The target is gluconokinase: MSQDSAPLVVVMGVSGSGKTTVGRSLAQSLGVPYAEGDDFHPEANVAKMRAGHPLDDEDRRPWLEEIARWLTGHADSGGVVTCSALKRRYRDRLASAAPRVFFLHLDGSPELIAARLTARRGHFMPPDLLRTQYADLEPLGEDETGAAVPIDGTPEETATLAHTAVTSP

The starting binder is a nanobody: EVQLVESGGGLVQPGGSLTLSCAASGFPVGNYIMAWYRQAPGKKRELVAAILINGITKYMDSVKGRFTISRDNAKNSVYLQMNSLRAEDTAVYYCARITFEEGEVDSWGQGTLVTVSS

Here is the predicted structure of the unmutated complex.
Amino acid sequence: MSQDSAPLVVVMGVSGSGKTTVGRSLAQSLGVPYAEGDDFHPEANVAKMRAGHPLDDEDRRPWLEEIARWLTGHADSGGVVTCSALKRRYRDRLASAAPRVFFLHLDGSPELIAARLTARRGHFMPPDLLRTQYADLEPLGEDETGAAVPIDGTPEETATLAHTAVTSP
Amino acid sequence: EVQLVESGGGLVQPGGSLTLSCAASGFPVGNYIMAWYRQAPGKKRELVAAILINGITKYMDSVKGRFTISRDNAKNSVYLQMNSLRAEDTAVYYCARITFEEGEVDSWGQGTLVTVSS
């Protein structure tokens, strides 16, 4: 990527892949704004979660639209936003808002992620969430702008790999 | 801008009580998982207590029955009531915001020191 535009990145992946930690570190190293994807949920989604109910695809549509709006607003300045973005149609919507967006997939095996979640005493995700997310996960296609980065190392090492992937076309 | 400011730490004798407060700004505390972590000297930071969006509370085993996490949405604050304090509870206590989609801490406070000593 030339110096004409700062990177615009969606950090994607399943729960427990480290999107928030890596995303904040990446935004800092790239010198661009950071946004937390959870901040974009409409009140109806928060209310549904407060009532103990999971979100479905229809619930996620307005959430994805708000993230898309953020991406459009940062098309020139660059930025990093977290979003699981597991399905190709979700990524297509985001890319349509900002065609230069780079999808950074924090890629780990189900076993690695499960081990990390188990090691975090008091993890708050339902036990079957990970299985569901891997069933939903559609890996990046060759026609998508992005890269998968392994998460075997520390969050700092992963952030360094992420920076390299984003800045080295 | 998300900010978390802890207060209420101090020196207390074994068996004593303290209430920690976390004043949050930039977001409504009722829309996120809020938690208290602690870090004792030479140890890793560990989860102490959490309050989920739906109000369910969770505690590490060693503090169950002694500590109570609560939140006040009107004051946009989170509290940790600590009773029957023990020397092992000595640590810097951190307020944290946890994302509900990722389950990661995305914001930390600066911490407040609790010392339990006779």
């Amino acid at each position: 990527m030339s110096q004409d535009s700062a990177p615009l990145v969606v950090v994607m992946g399943v729960s427990g892949s480290g999107k928030t930690t890596v995303g904040r570190s990446l935004a800092q190293s790239l010198g661009v704004p950071y946004a937390e994807g959870d901040d974009f949920h409409p009140e109806a989604n928060v209310a549904k979660m407060r009532a103990g109910h999971p979100l479905d695809d229809e619930d996620r549509r307005p959430w994805l639209e708000e993230i898309a709006r953020w991406l459009t607003g940062h098309a020139d300045s660059g930025g990093v936003v977290t979003c699981s973005a597991l399905k190709r149609r979700y990524r297509d919507r985001l890319a349509s808002a900002a065609p230069r967006v780079f999808f950074l997939h924090l890629d780990g095996s189900p076993e690695l992620i499960a081990a990390r979640l188990t090691a975090r005493r008091g993890h708050f995700m339902p036990p079957d969430l990970l299985r569901t997310q891997y069933a939903d996960l559609e890996p990046l296609g060759e026609d998508e702008t992005g890269a998968a980065v392994p998460i075997d190392g520390t969050p700092e090492e992963t952030a360094t790999l992420a920076h390299t992937a984003v800045t080295s076309p | 801008e998300v900010q978390l400011v802890e207060s209420g730490g101090g020196l207390v004798q074994p068996g004593g009580s303290l209430t920690l407060s976390c004043a949050a700004s930039g977001f409504p505390v009722g829309n996120y998982i809020m938690a208290w972590y602690r870090q004792a000297p030479g140890k890793k930071r560990e989860l102490v207590a959490a309050i989920l969006i739906n109000g369910i509370t969770k505690y590490m085993d060693s503090v169950k029955g002694r500590f109570t996490i609560s939140r006040d949405n009107a004051k946009n604050s989170v509290y940790l009531q600590m009773n029957s304090l023990r020397a092992e509870d000595t640590a810097v206590y951190y307020c944290a915001r946890i994302t509900f989609e990722e389950g990661e801490v995305d914001s930390w406070g600066q911490g407040t020191l609790v010392t339990v000593s006779s």

The site centres on the target's glycine-rich loop, Val14 to Gly18, and the Lys19 that follows it. Around these lie an acidic group (Glu36, Asp38, Asp39), a helix bearing Met49 and Arg50, and a stretch from Arg120 to Leu129. Numbering is sequential along each chain and follows no antibody scheme. Every change is made in the binder, and the contact partners named belong to the target. All structures and shifts in binding are computed predictions, unconfirmed by measurement.

The first design changes isoleucine 53 to tryptophan in CDR2, and threonine 99 to lysine and glutamate 101 to asparagine in CDR3. The isoleucine rests against Arg50, and the threonine against Glu36 and Asp38. The glutamate hydrogen-bonds to His41 and, through its backbone, to Ser15 and Asp38. Following these changes, the nanobody is predicted to bind far less tightly than the start. No reliable complex emerges, and the three effects cannot be separated.

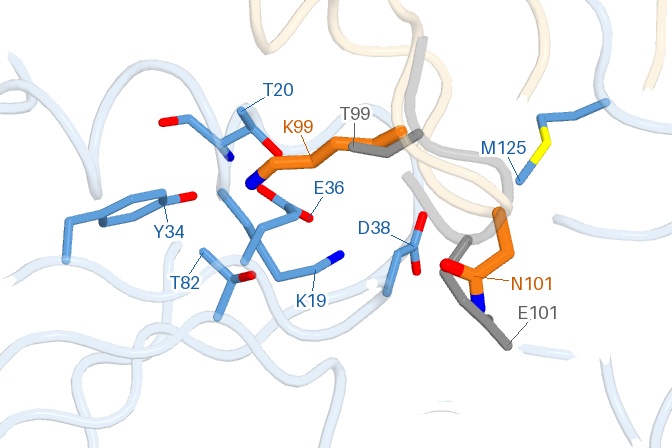
Glutamate 101 to asparagine and threonine 99 to lysine, overlaid on the earlier pose, with old side chains gray, new ones orange, and target residues including Lys19, Glu36 and Asp38 blue. Throughout, dashed lines are the polar contacts of just the one model drawn; the discussion ignores those that don't recur across predictions.

Again from the start, take glutamate 101 to proline alone, at the position touching Ser15, Asp38 and His41. Predicted binding deteriorates sharply, with no dependable pose. Proline lacks both the carboxylate and the backbone NH, and either loss could matter.

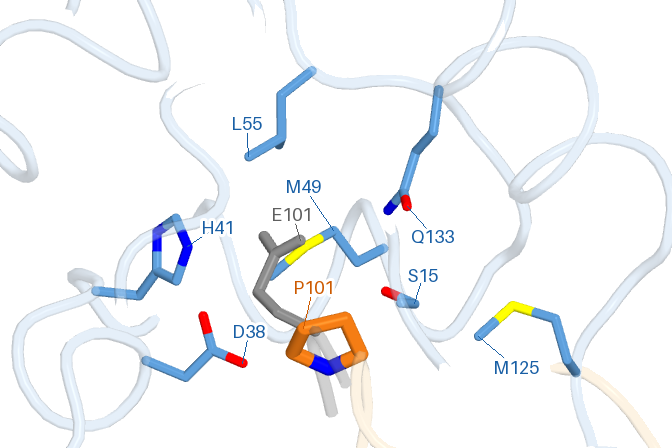
Glutamate 101 to proline, near target Ser15, Asp38 and His41.

Next is glycine 103 to phenylalanine, at a CDR3 position that only grazes Arg120 and Met125. The binder ends up with better predicted binding, and this becomes the best design so far. The ring lies against Phe124, Met125, Pro126 and Leu129, while the backbone hydrogen-bonds to Arg120. The gain probably comes from covering a hydrophobic patch that glycine leaves open.

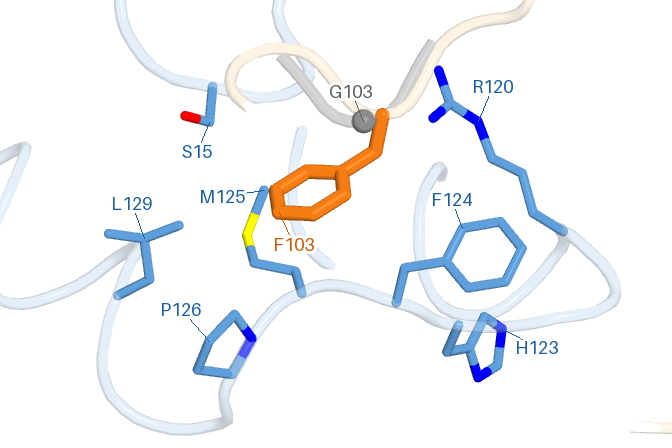
Glycine 103 to phenylalanine, with target Phe124, Met125, Pro126 and Leu129.

With that ring kept, consider glutamate 101 to arginine, where the glutamate still meets Ser15 and Asp38. We'd expect binding to be far weaker than in the best design so far. The model cannot place this binder reliably. A positive charge might seem suited to Asp38, but arginine may be too long or be repelled by the target's Lys19.

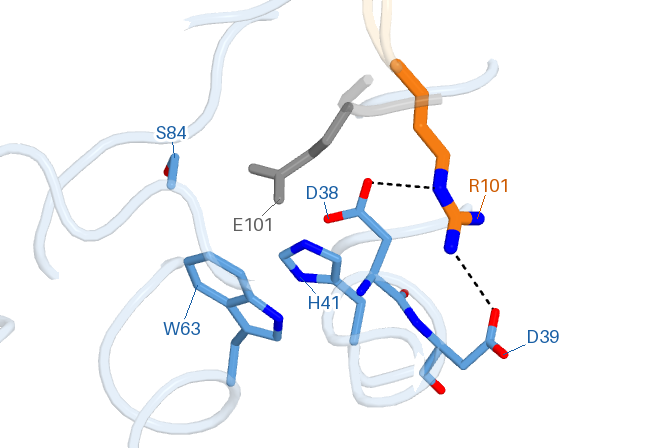
Glutamate 101 to arginine, near target Asp38, Asp39 and His41.

In CDR1, glycine 30 to aspartate alters a residue whose backbone hydrogen-bonds to Arg50. Computed binding stays level, so the glycine remains. Aspartate keeps that bond and adds a salt bridge to Arg50, while the binder's Asn31 loses a hydrogen bond to Glu43. The two effects may cancel.

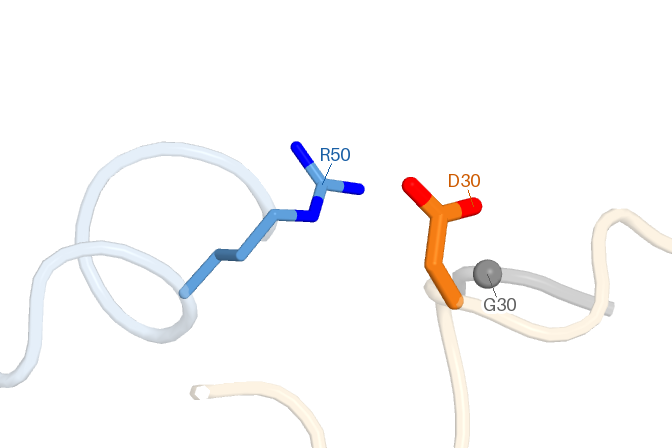
Glycine 30 to aspartate, beside target Arg50.

Now combine leucine 52 to valine and asparagine 54 to arginine in CDR2 with phenylalanine 100 to tryptophan in CDR3. The leucine touches Phe124, the asparagine Arg50, and the phenylalanine Asp38, His41 and Met49. These changes leave the predicted hold much looser, with no credible pose. Repulsion from Arg50 and crowding by the larger ring are both plausible causes.

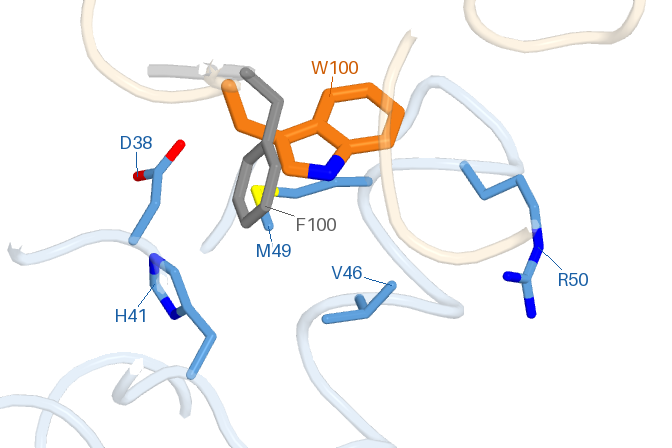
Phenylalanine 100 to tryptophan, among target Asp38, His41 and Met49.

Another design changes phenylalanine 100 to histidine, glutamate 101 to histidine and phenylalanine 103 to isoleucine. The first two sit against Asp38, and the third covers the patch around Phe124. This binder is expected to bind far less tightly. Its placement is unresolved, and the loss of either phenyl ring or of the acid could contribute.

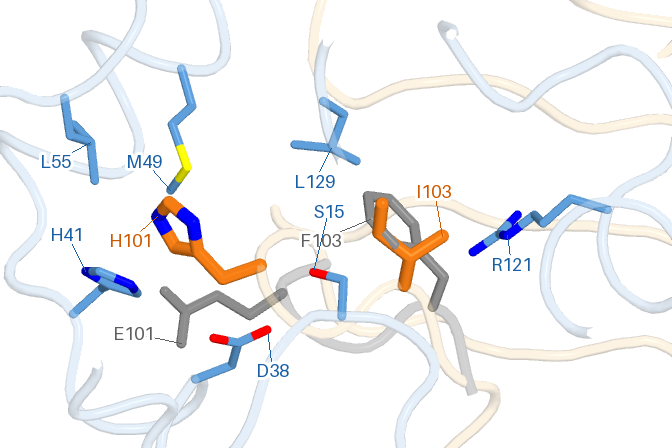
Glutamate 101 to histidine and phenylalanine 103 to isoleucine, with target Ser15, Asp38 and Leu129.

Still in CDR3, take glutamate 101 to aspartate, glutamate 102 to aspartate and aspartate 106 to tyrosine. The binder's Glu101 lies against Asp38, and its Glu102 engages Lys19 and the glycine-rich loop. Its Asp106 pairs with Arg24 but sits near the like charge of Glu36. Predicted binding improves, making this the best design so far and the base for what follows.

Both new aspartates form salt bridges with Lys19, and the one at 102 keeps the hydrogen bonds to the backbone of Gly16 through Lys19. Such loops typically cradle phosphate, which a carboxylate can mimic. The tyrosine lies against Arg24, Glu36 and Asp39 and hydrogen-bonds to Asp39. Shorter acids may fit better, and tyrosine may relieve repulsion, but no single change can claim the gain.

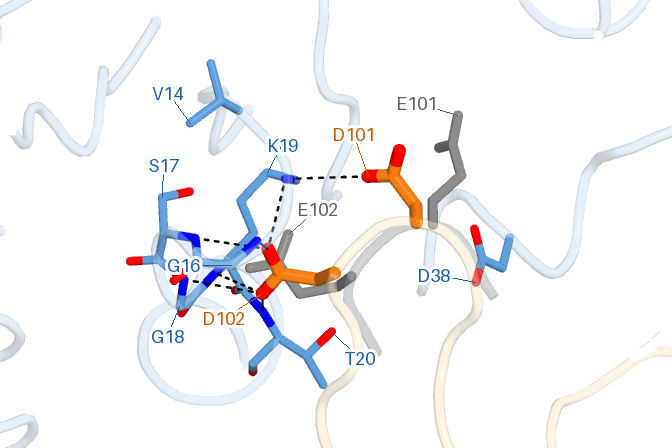
Glutamates 101 and 102 to aspartate, with target Gly16 through Thr20 and Asp38.

Next come asparagine 31 to phenylalanine, aspartate 101 to lysine and glutamate 104 to threonine. The asparagine touches Val46, the aspartate pairs with Lys19, and the glutamate bonds to Thr20, Thr21 and Arg120. In the prediction, the binder ends up binding far worse and finds no convincing pose. Removing two acids and putting a positive charge near Lys19 is a likely cause.

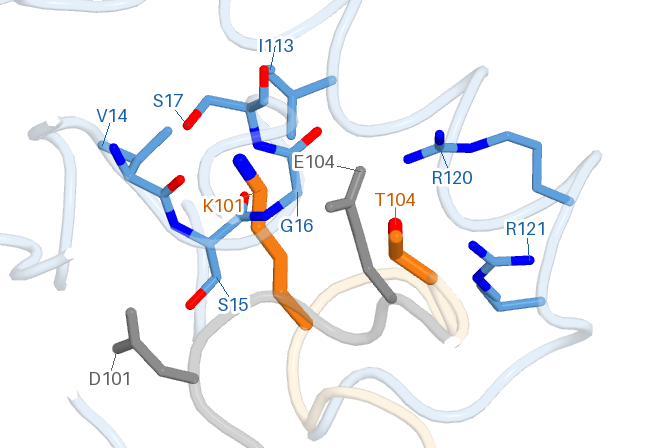
Aspartate 101 to lysine and glutamate 104 to threonine, overlaid on the earlier pose near target Ser15, Arg120 and Arg121.

Consider threonine 99 to aspartate, aspartate 101 to tyrosine and aspartate 102 to arginine. The threonine contacts Glu36, and both aspartates hold Lys19. We'd expect much weaker binding from this variant. Without a trustworthy structure, we can only infer a charge mismatch, since acids leave Lys19 and one appears beside Glu36.

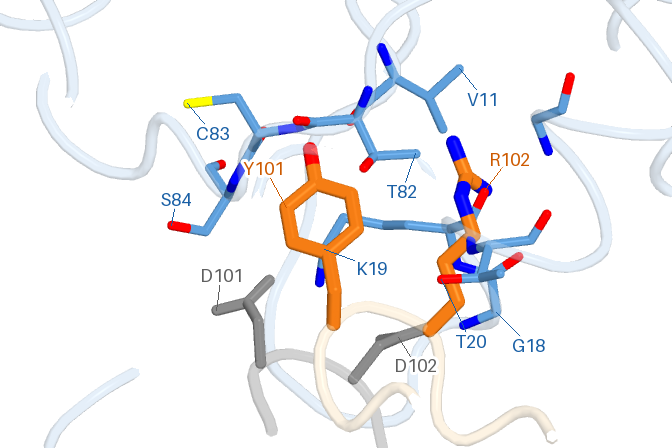
Aspartate 101 to tyrosine and aspartate 102 to arginine, overlaid on the earlier pose near target Gly18, Lys19 and Thr20.

Now take tyrosine 32 to phenylalanine in CDR1, with aspartate 101 to isoleucine and aspartate 102 to isoleucine. The tyrosine hydrogen-bonds to Asp39, while the aspartates engage Lys19 and its loop. Computed binding drops steeply, and the pose is uncertain. None of the new side chains can form hydrogen bonds, which probably matters on so polar a surface.

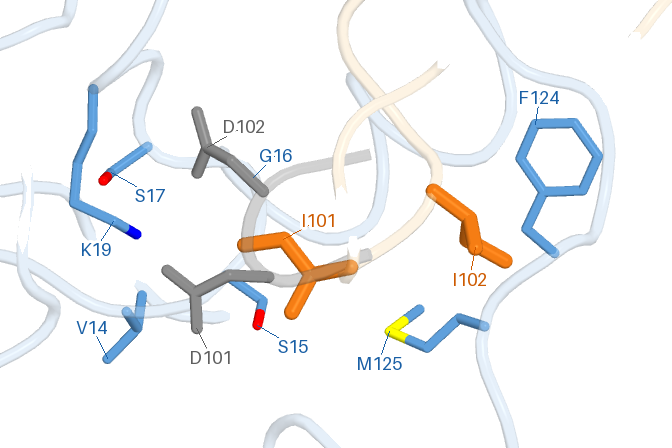
Aspartates 101 and 102 to isoleucine, overlaid on the earlier pose near target Ser15, Gly16 and Lys19.

The next design changes asparagine 54 to proline, phenylalanine 103 to leucine and tyrosine 106 to serine. The asparagine touches Arg50; the phenylalanine Ser15, Phe124 and Leu129; and the tyrosine Arg24, Glu36 and Asp39. Together the changes leave the modelled hold looser. Proline meets Gly52, leucine shifts to Met125, and serine keeps only a backbone bond to Arg24. The smaller side chains probably cover less of the target than the rings do.

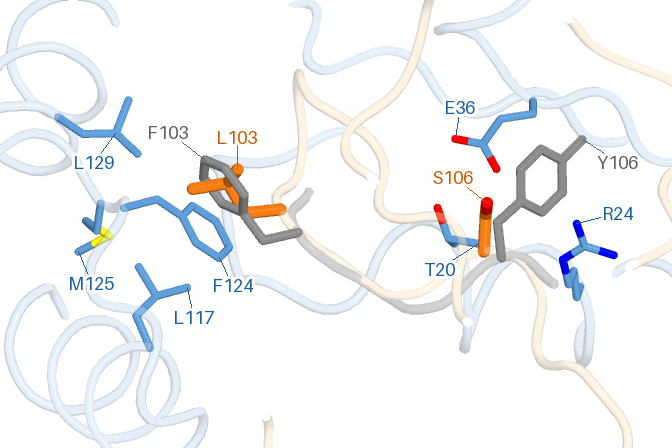
Phenylalanine 103 to leucine and tyrosine 106 to serine, with target Arg24, Glu36, Met125 and Leu129.

A related design joins phenylalanine 103 to leucine and tyrosine 106 to serine with leucine 52 to aspartate, at a residue that now only brushes Phe124. It is predicted to bind less tightly than the best design so far. The aspartate reaches Phe124, but the binder's Leu47 and Ile98 lose it. The new leucine meets Leu117, and serine again offers only its backbone. The two shared changes are the likely cause, though neither is isolated.

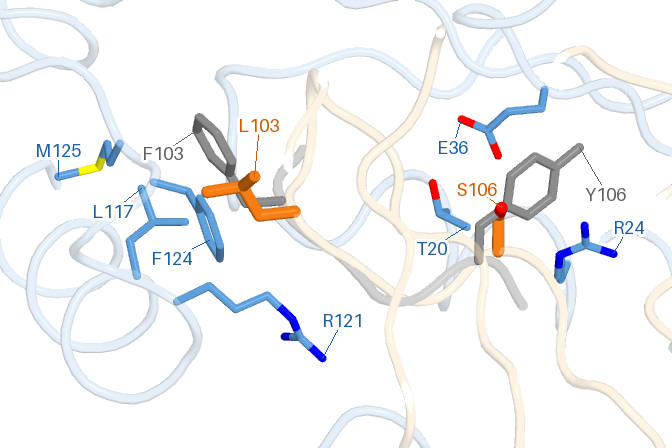
Phenylalanine 103 to leucine and tyrosine 106 to serine, with target Arg24, Leu117 and Phe124.

Another combination is asparagine 54 to proline, phenylalanine 100 to histidine and phenylalanine 103 to leucine. The old residues touch Arg50, the surface around His41 and the Phe124 patch, respectively. Predicted binding deteriorates. Proline meets Arg50 and Gly52, and leucine meets Phe124 and Met125 but misses Leu129. Histidine keeps Met49 and the backbone bond to Asp38, yet no longer nestles against Asp38 or His41. Poorer packing at both ring positions may explain the loss.

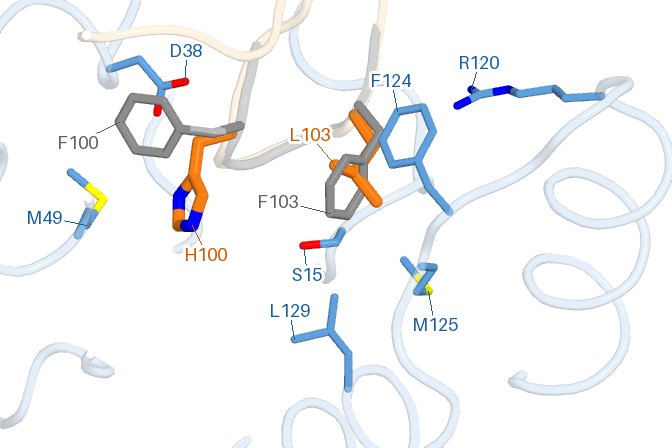
Phenylalanine 100 to histidine and phenylalanine 103 to leucine, with target Asp38, Met49 and Phe124.

Turn to lysine 58 to threonine in CDR2, with aspartate 102 to tyrosine and glutamate 104 to threonine. The lysine scarcely reaches His123, while the two acids hydrogen-bond along Gly16 to Thr21. The binder ends up with far worse computed binding and no settled pose. The acids make far more contact than the lysine, so their loss is the likelier reason.

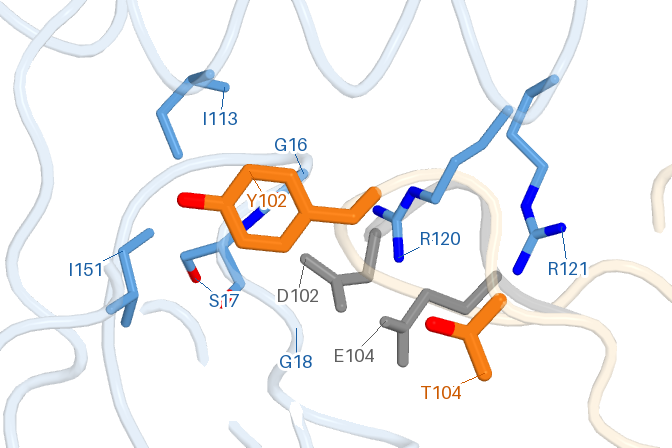
Aspartate 102 to tyrosine and glutamate 104 to threonine, overlaid on the earlier pose near target Gly16, Gly18 and Arg120.

Isoleucine 53 to leucine alters a side chain resting on Met49 and Arg50. We'd expect binding on par with the best design so far, which keeps its isoleucine. Leucine retains only Met49, suggesting that this position's contact with Arg50 adds little.

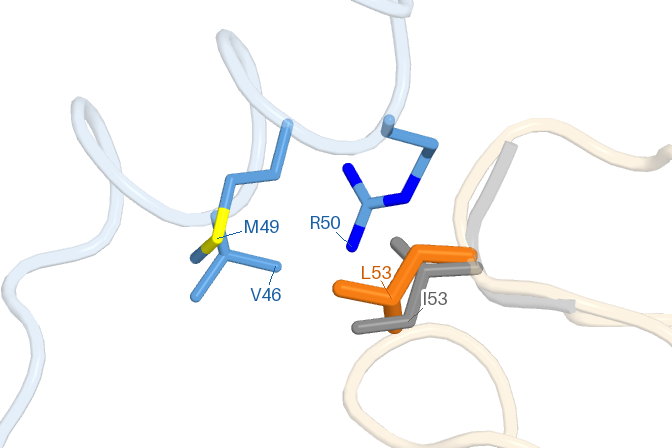
Isoleucine 53 to leucine, beside target Val46, Met49 and Arg50.

Tyrosine 32 to glutamate replaces a hydrogen-bond partner of Asp39. Given this change, predicted binding drops sharply. The glutamate sets a negative charge beside Asp39, and the binder's Tyr106 also loses its bond to that residue. Repulsion and the two lost bonds probably account for the result.

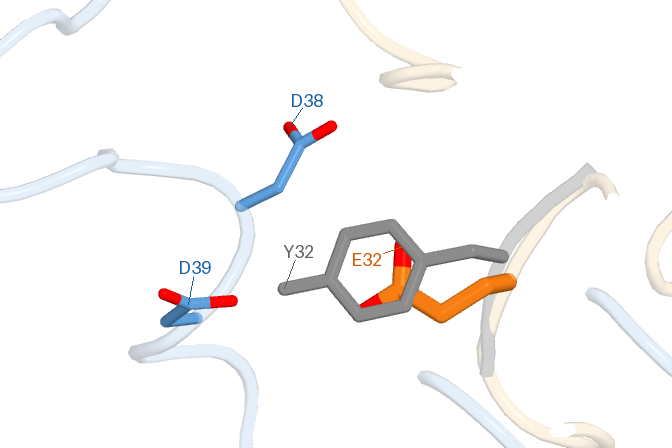
Tyrosine 32 to glutamate, beside target Asp38 and Asp39.

Isoleucine 53 to tyrosine returns to the contact with Met49 and Arg50. It leaves the predicted hold far looser. Tyrosine touches the same two residues, so the contacts do not explain the loss.

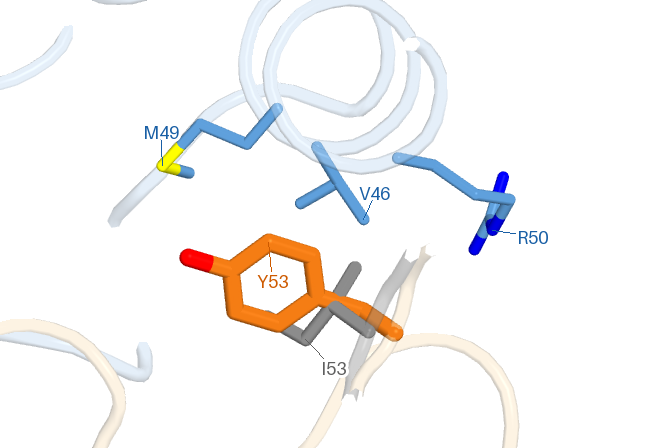
Isoleucine 53 to tyrosine, beside target Val46, Met49 and Arg50.

The best design overall carries glutamate 101 to aspartate, glutamate 102 to aspartate, glycine 103 to phenylalanine and aspartate 106 to tyrosine. It is predicted to bind far better than the start, with moderate confidence in the modelled interface.

Its sequence is: EVQLVESGGGLVQPGGSLTLSCAASGFPVGNYIMAWYRQAPGKKRELVAAILINGITKYMDSVKGRFTISRDNAKNSVYLQMNSLRAEDTAVYYCARITFDDFEVYSWGQGTLVTVSS

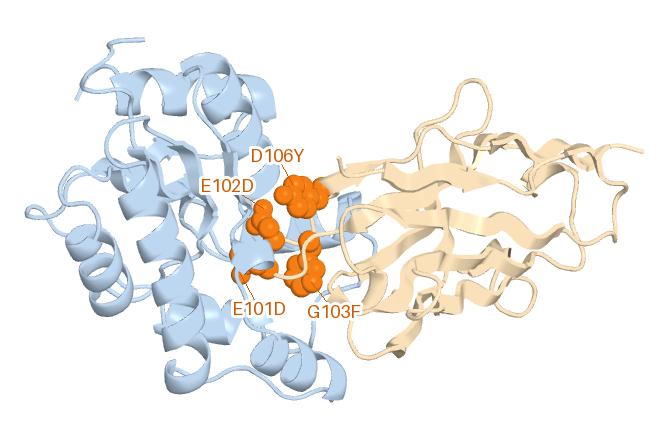
The whole final complex, with the target pale blue, the binder pale orange and side chains that differ from the start as orange spheres.

Against this target, the predictions favor an interface carried by CDR3. They favor acids at binder positions 101, 102 and 104, best seen as two aspartates at Lys19 and the glycine-rich loop and a glutamate reaching Thr20, Thr21 and Arg120. Every design that removes one of these acids fares far worse, although only position 101 is changed alone.

Around the acids, the predictions favor aromatic rings: phenylalanine at 103 on the Phe124 patch and, on evidence from combined changes, phenylalanine at 100 against His41 and Met49 and tyrosine at 106 by Arg24 and Asp39. Outside CDR3, they favor tyrosine at 32 to bond with Asp39, and isoleucine or leucine at 53. They weigh against neutral or positive replacements for the three acids, smaller side chains in place of the rings, an acid at 32 and a bulky aromatic at 53.